Student: The target is a DUF5318 domain-containing protein from Actinomycetes.

Target sequence: MPVRNQRHIVDYALRKRALLRQYRAGTVSRAEVCDAGPYLLRAAEYHGERIEHPCPVCTRQNMSLVAWVFGSELGQASGSARRPDELDRMTQLFSEFTVFVVEVCRMCRWNHVAISYVLGTGGTGPGRSRAQQAAAP

Starting minibinder: GLEKMTAAQLLERLEELARKAEGNPAAQQKVASESFDIATLIKESPDSPEARAEAIRKLEELHDKVMSQ

A model of the two together, with the target as the first chain:
């Protein structure tokens, strides 16, 4: 189930296609695009969501998506990988945090940011109370 | 610099660099490949001087990639 209320969405699809054109042209090496680190690979294995899209480099394995989060309100949770249900809970607890969704091939170590966005209580503003937020209907 | 930052400040710097990288294809690839590993090292840094040193080194390399565009 996709996470709702995403704000400030950045889609990296055009950047991904441009990088893959450079790879196919030989101006960027396979080692340069297939360089996922060991922690990212572990996150893909244990916290990732498998998708039905084969790796664009090796074409032999479907990729996984890993969401990792940053935000000043997150404390120790900042910089960690999160599952969709965890993101839903965090959206209710924090006013704002950023999510980077990374696609990863665990076979060849291809990786690329797929999308980024902001989650949180909707940025209802530091000057607004919960009573004001609930005052609709 | 970075040598005096807390782990929380280092994570904020990583997030800033990840956001700035969106206009730099080479930096985007490094962000995708290394950011989670850097964040993990930063979170270990209060209890591991080796993890802290490696996190700072990688973060400085990422900074140079992002800003050299």
């Amino acid at each position: 189930m996709p996470v709702r209320n995403q704000r400030h969405i950045v889609d990296y699809a055009l950047r991904k296609r441009a990088l893959l054109r450079q790879y196919r042209a030989g101006t960027v090496s396979r080692a340069e695009v297939c360089d996922a680190g060991p922690y990212l690979l572990r996150a893909a294995e244990y916290h990732g969501e498998r998708i039905e899209h084969p790796c664009p480099v090796c074409t032999r394995q479907n990729m996984s998506l890993v969401a990792w989060v940053f935000g000043s309100e997150l404390g120790q949770a900042s910089g960690s990988a999160r599952r969709p249900d965890e993101l839903d809970r965090m959206t209710q607890l924090f006013s704002e945090f950023t999510v980077f969704v990374v696609e990863v091939c665990r076979m060849c170590r291809w990786n690329h940011v797929a999308i980024s966005y902001v989650l949180g209580t909707g940025g209802t503003g530091p000057g607004r109370s919960r009573a004001q937020q609930a005052a609709a209907p | 610099g970075l040598e005096k930052m807390t782990a929380a400040q280092l994570l904020e710097r990583l997030e800033e660099l990840a956001r700035k990288a969106e206009g730099n294809p080479a930096a985007q690839q490094k962000v995708a490949s290394e950011s989670f590993d850097i964040a993990t090292l930063i979170k270990e840094s209060p209890d591991s001087p080796e993890a802290r040193a490696e996190a700072i080194r990688k973060l400085e390399e990422l900074h140079d990639k992002v800003m050299s565009q």

Every structure and binding outcome here is predicted by computation, not measured.

How should the A32N+S33L mutant rank against the starting binder?

Tutor: Below it in predicted binding. In the binder's second helix, Ala32 lies against target His112, while Ser33 touches target Asp35 and makes backbone hydrogen bonds with target Gly37 and Asn111. The mutant has no reliable placement. Larger side chains may crowd this close approach, though either mutation could be responsible.

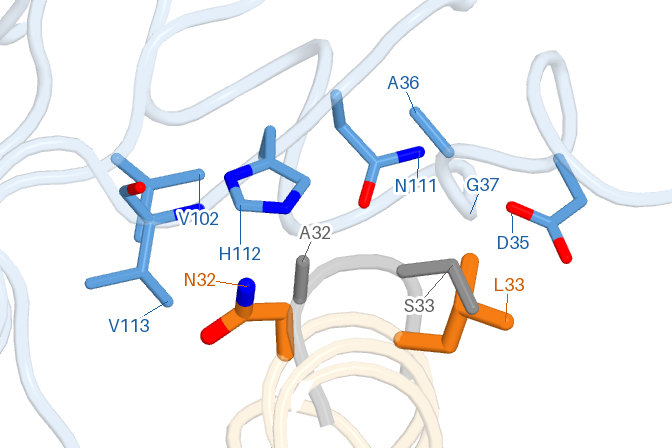
A32N and S33L near target Asp35, Gly37, Asn111 and His112, with old side chains gray, new ones orange and target residues blue. Here and below, any dashes link polar atoms that lie close in one sampled model; only those that persist from model to model count as bonds in the text.

Student: Does D37Q raise, lower or preserve predicted binding?

Tutor: It lowers it. Binder Asp37, also in the second helix, hydrogen-bonds to the backbone of target Tyr39 and Leu40. A short carboxylate suits backbone NH groups at the start of a helix. Glutamine is longer and neutral, and may fit less well in this setting, but its position is too uncertain to tell.

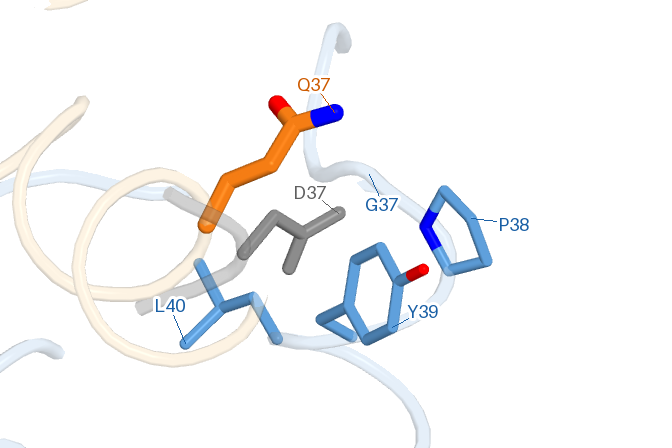
D37Q beside target Gly37, Tyr39 and Leu40.

Student: I claim E22I+D37A and the starting design bind about equally. True or false?

Tutor: False; the mutant is predicted to bind worse, with no clear docking position. Binder Glu22, in a loop, bonds to target Arg15 through backbone, which isoleucine could in principle preserve. Alanine cannot replace Asp37's side-chain hydrogen bonds, a plausible cost.

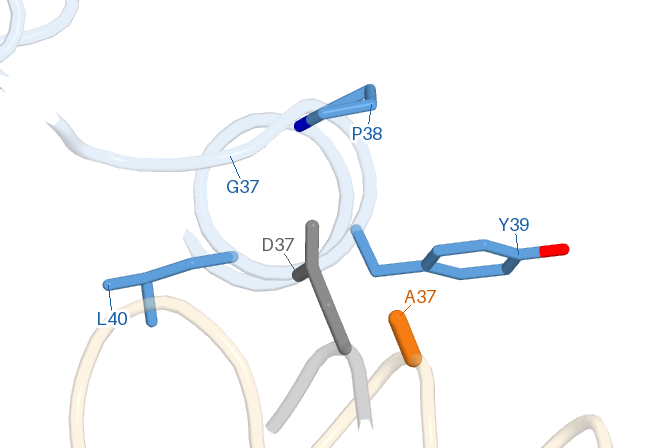
D37A beside target Gly37, Tyr39 and Leu40.

Student: Were the binder to carry E22Q+D37L, how would it fare?

Tutor: Likely worse than the start, and again the model cannot place it. Glutamine is a milder change at binder position 22, but leucine at 37 offers only hydrocarbon to the target's polar backbone. The two effects cannot be separated.

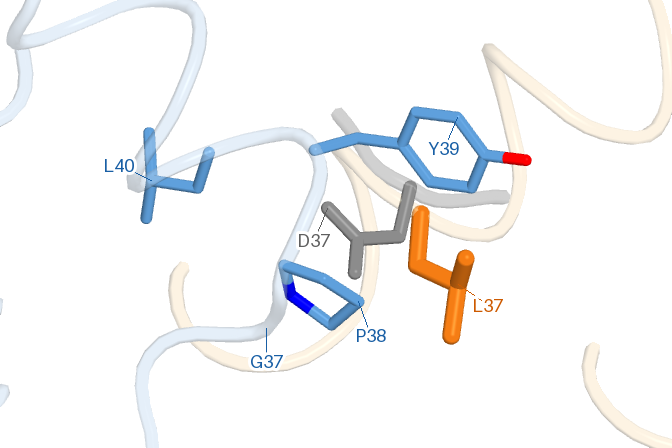
D37L near target Tyr39 and Leu40, with the mutant laid onto the earlier pose.

Student: Where should Q29R+S33R rank?

Tutor: Below the start in the predictions. Binder Gln29, in the second helix, hydrogen-bonds to the backbone of target Asn111, and Ser33 sits close by. No dependable complex emerges with the arginines. As with leucine, a large residue at 33 may lack room.

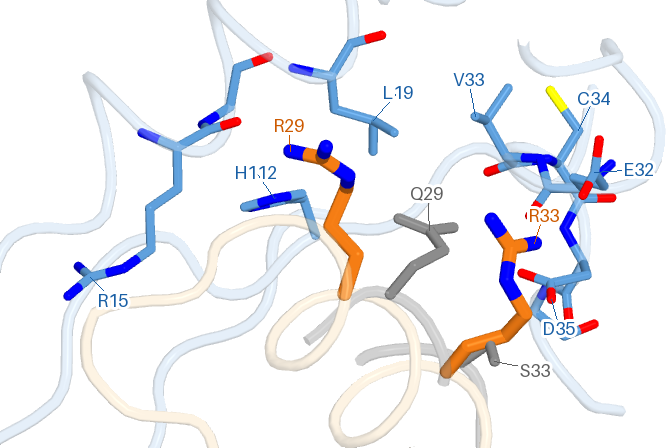
Q29R and S33R near target Leu19, Glu32 and Asp35, with the mutant laid onto the earlier pose.

Student: What does Q29R+D64A do to binding?

Tutor: It raises predicted binding, and this mutant becomes the current lead. Binder Arg29 trades glutamine's bond to target Asn111 for contact with target Leu19, which its long side chain can reach. Binder position 64, in the third helix, has no lasting target contact before or after. Neither mutation is isolated, but arginine is evidently tolerated at 29, which casts more suspicion on S33R.

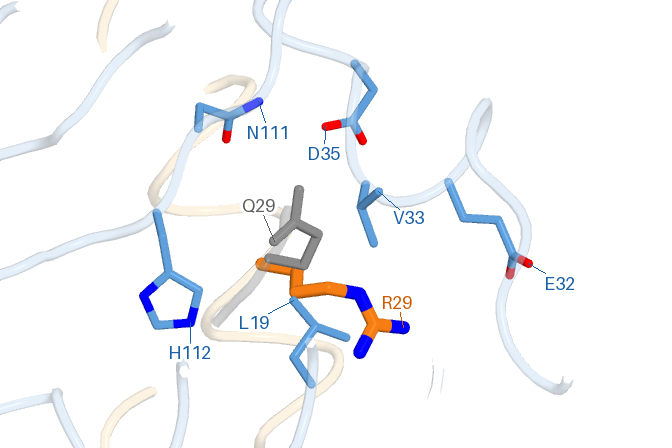
Q29R among target Leu19, Asn111 and His112.

Student: True or false: L11I+E15Q binds about as well as the current lead?

Tutor: False; it is expected to bind worse. In the binder's first helix, Leu11 rests against target Ser78, while Glu15 touches target Phe70 and hydrogen-bonds to target Thr98. Isoleucine branches nearer the backbone and glutamine removes a charge. The mutant's placement is uncertain, so contacts cannot say which matters.

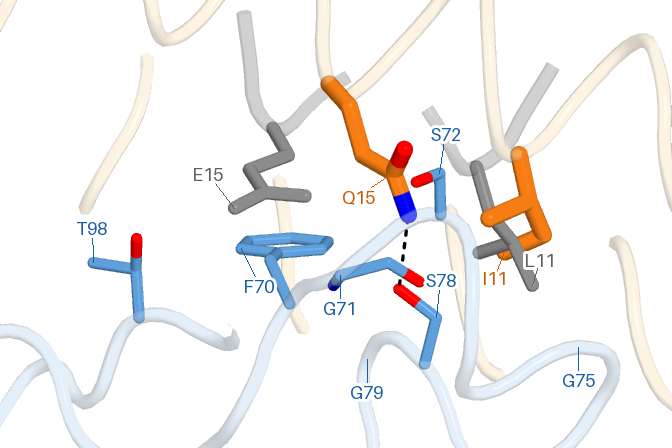
L11I and E15Q near target Phe70, Ser78 and Thr98.

Student: How would the binder fare with D37G+K43S?

Tutor: Likely far worse than the current lead, with no trustworthy pose. Glycine removes binder Asp37's link to the target Tyr39 backbone. Farther along the helix, binder Lys43 hydrogen-bonds to the backbone of target Gln76 and Ser78, a loop that serine is probably too short to reach. Losing both attachments could explain the large drop.

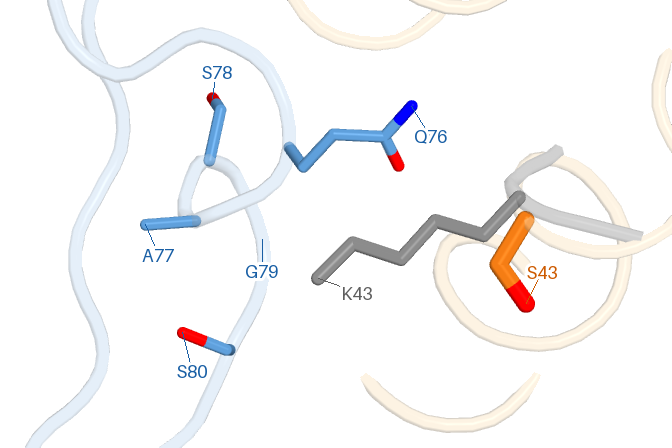
K43S near target Gln76 and Ser78, with the mutant laid onto the earlier pose.

Student: How should E12D+D37Q rank against the current lead?

Tutor: Below it, by prediction. Binder Glu12, in the first helix, only grazes target Ser72, and the shorter aspartate has no consistent partner. Binder Gln37 still touches target Tyr39 but loses the bond to its backbone, and binder Ser33 loses its bond to target Asp35. Those polar losses are a plausible cause.

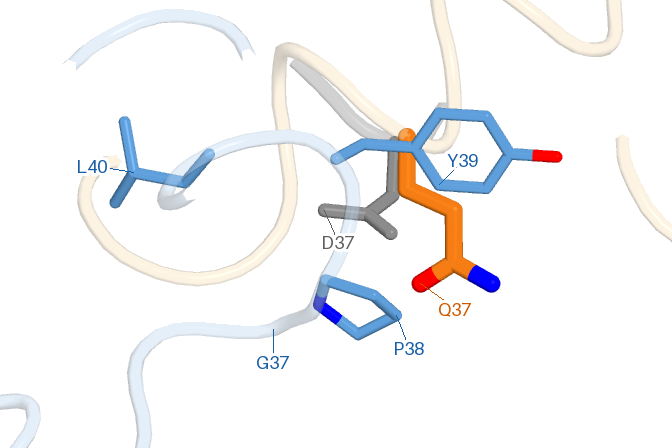
D37Q beside target Gly37 and Tyr39.

Student: Does E15R+A53E raise, lower or preserve predicted binding?

Tutor: It lowers it sharply, leaving no settled pose. Arginine reverses the charge at binder position 15 and adds bulk beside target Phe70 and Thr98. Binder Ala53, in the third helix, has no regular target contact, so any effect of glutamate there may be indirect.

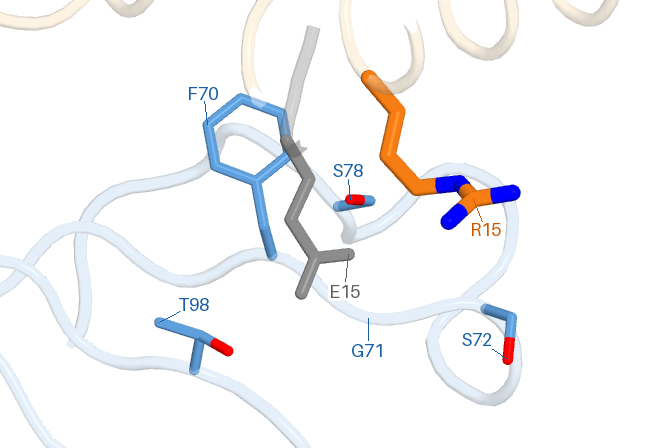
E15R near target Phe70 and Thr98.

Student: Suppose I say T40G binds about as well as the current lead. Is that true?

Tutor: No; it is predicted to bind far better, and it becomes the current lead. Binder Thr40, in the second helix, presses against target Tyr39, whereas glycine just brushes it. The binder shifts, and its Arg29 gains a salt bridge with target Asp35 and hydrogen bonds to the backbone of target Glu32 and Asn111. Meanwhile binder Leu14 and Glu15 leave target Phe70, and binder Ala18 leaves target Phe100.

Glycine usually destabilizes a helix, but here removing the side chain seems to permit a better seating.

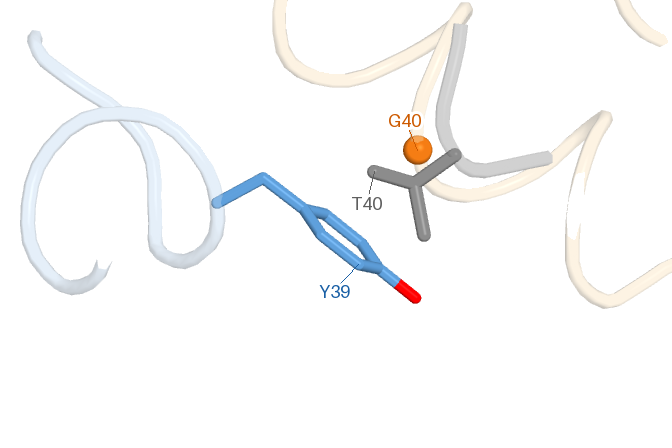
T40G beside target Tyr39.

Student: Were this lead to carry D37Q, how would it fare?

Tutor: Likely worse. Binder Gln37 keeps the backbone bond to target Tyr39 but loses the one to target Leu40. Binder Phe36 gains contact with target Phe100, apparently not enough to compensate.

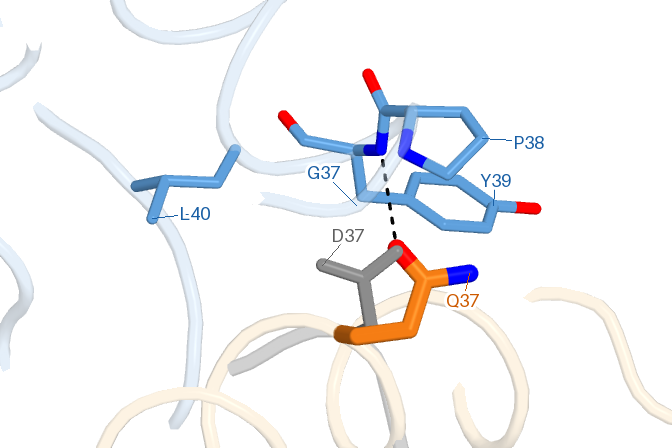
D37Q beside target Gly37, Tyr39 and Leu40.

Student: Where should K30E+I56F rank?

Tutor: Far below the current lead in predicted binding, and without a credible placement. Binder Lys30, in the second helix, forms a salt bridge with target Asp35, which glutamate would repel. Binder Ile56, in the third, nestles against target Phe70 and Ser78, where an aromatic ring may be too large. Either could account for the drop.

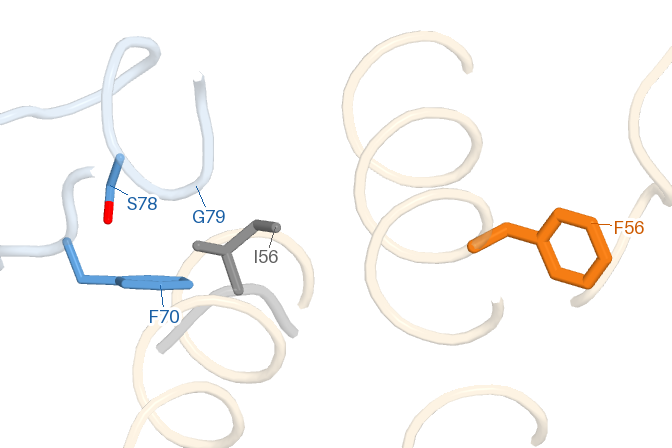
I56F near target Phe70 and Ser78, with the mutant laid onto the earlier pose.

Student: What is the effect of D37S+S68L on binding?

Tutor: It lowers predicted binding greatly. Binder Ser37 only skims target Gly37, Tyr39 and Leu40, without aspartate's backbone bonds. Binder position 68, late in the third helix, grazes target Arg15 as either residue, and binder Phe36 gains contact with target Phe100. The likeliest problem is that serine is too short to bond here.

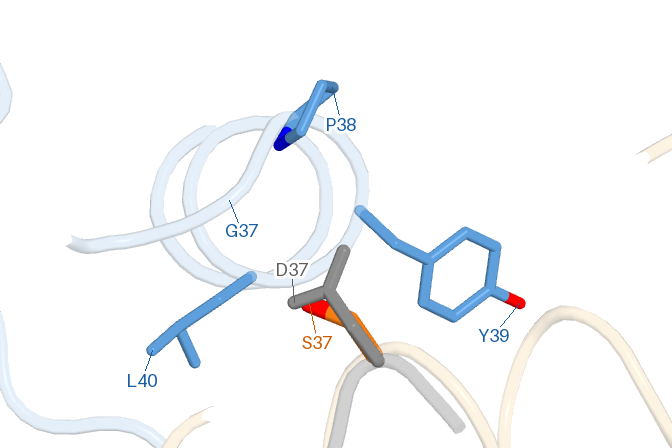
D37S beside target Gly37, Tyr39 and Leu40.

Student: R29I+E60R and the current lead bind about equally: true or false?

Tutor: False; the mutant is modelled as binding far worse. Isoleucine cannot supply binder Arg29's salt bridge or side-chain hydrogen bonds. The binder moves, putting Ile29 against target Trp68, Phe70, Phe100 and Val102. In the third helix, binder Arg60 loses Glu60's contact with target Phe70. Hydrogen bonds from binder Ser33, Lys43 and Glu44 also disappear. The new hydrophobic contacts seem a poor trade for that polar network.

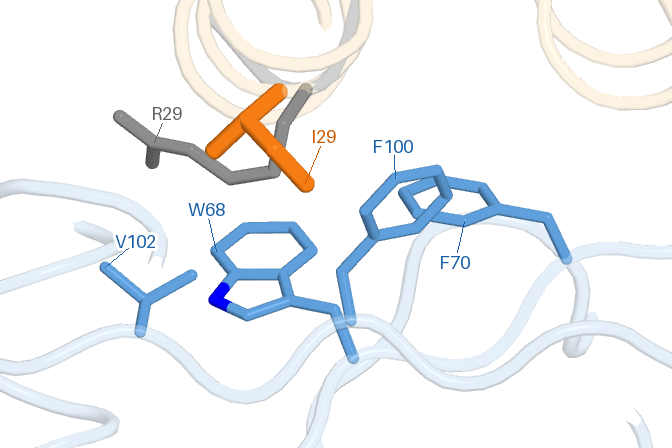
R29I near target Trp68, Phe70, Phe100 and Val102, with the old binder laid onto the new pose.

Student: How would the binder fare with F36Y+E44D?

Tutor: Likely better, and this becomes the current lead. Both sites are in the second helix. Binder Tyr36 keeps phenylalanine's contacts with target Trp68 and Val102, and exchanges target Val113 for Leu40, so a ring still covers this hydrophobic patch. The shorter binder Asp44 keeps the hydrogen bond to target Tyr39 but no longer lies against it.

Binder Ser33 gains a bond to target Asp35, and binder Val66 replaces Gln69 in bonding to target Arg15 through backbone. These adjustments may help, but neither mutation can be credited alone.

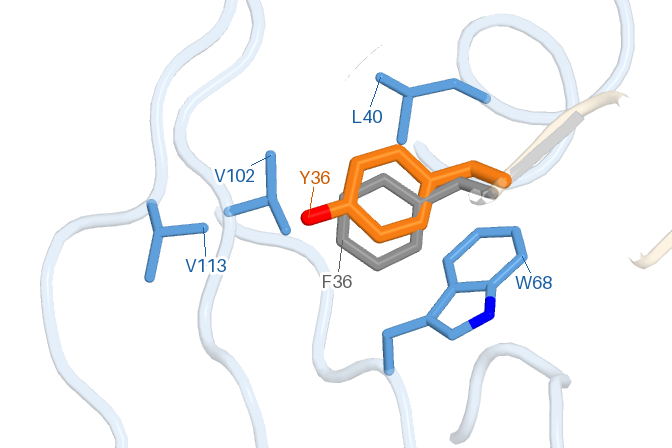
F36Y among target Leu40, Trp68, Val102 and Val113.

Student: How should D37Q+E60G rank against the current lead?

Tutor: Above it in predicted binding, so both mutations are kept. Binder Gln37 touches target Tyr39 and bonds to its backbone, but gives up target Gly37 and Leu40. Binder Gly60 scarcely meets target Phe70, which glutamate lay against. The contacts do not explain the gain. Since D37Q fares worse in earlier settings, removing Glu60 may help, or Tyr36 and Asp44 may change what suits position 37.

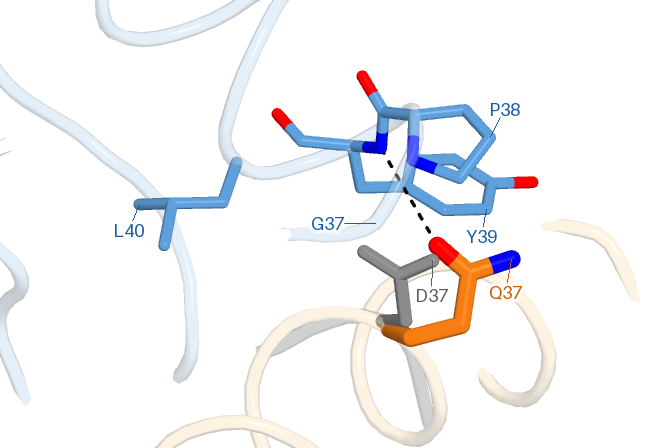
D37Q beside target Gly37, Tyr39 and Leu40.

Student: Which design is best overall?

Tutor: That last mutant, carrying Q29R+F36Y+D37Q+T40G+E44D+E60G+D64A. It is predicted to bind far better than the start, with a confidently modelled interface.

Final sequence: GLEKMTAAQLLERLEELARKAEGNPAAQRKVASESYQIAGLIKDSPDSPEARAEAIRKLGELHAKVMSQ

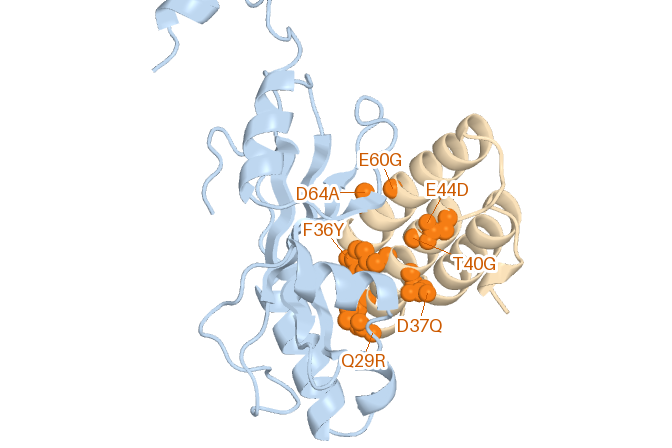
The final complex, with the target pale blue, the binder pale orange and side chains that differ from the start as orange spheres.

Student: What does this target want from a binder?

Tutor: The predictions favor a second helix with positive side chains at 29 and 30 facing target Asp35. Arginine suits 29 because it also reaches target Leu19, Glu32, Asn111 and His112. They favor a small polar residue at binder position 33, bonding to target Asp35 and Asn111, and an aromatic ring at 36 against target Leu40, Trp68 and Val102.

Around target Tyr39, they favor glycine at binder position 40, the clearest single gain, with Leu41 in contact and hydrogen-bonding side chains at 37 and 44. Aspartate usually does better at 37, with glutamine succeeding only in the final combination. Binder Lys43 supplies the reach to the backbone of target Gln76 and Ser78.

The binder's third helix adds mostly nonpolar contacts: Ile56 with target Ser78, Leu59 with Phe70, His63 with Phe100, and Met67 with Tyr12, Phe100 and Val113. The backbone of binder Val66 and Met67 bonds to target Arg15.

The predictions disfavor mutants with bulk at binder positions 32, 33 or 56, a nonpolar residue at 29, a negative charge at 30, a tiny or nonpolar residue at 37, or a short one at 43. These warnings come from paired mutations, so each is an inference.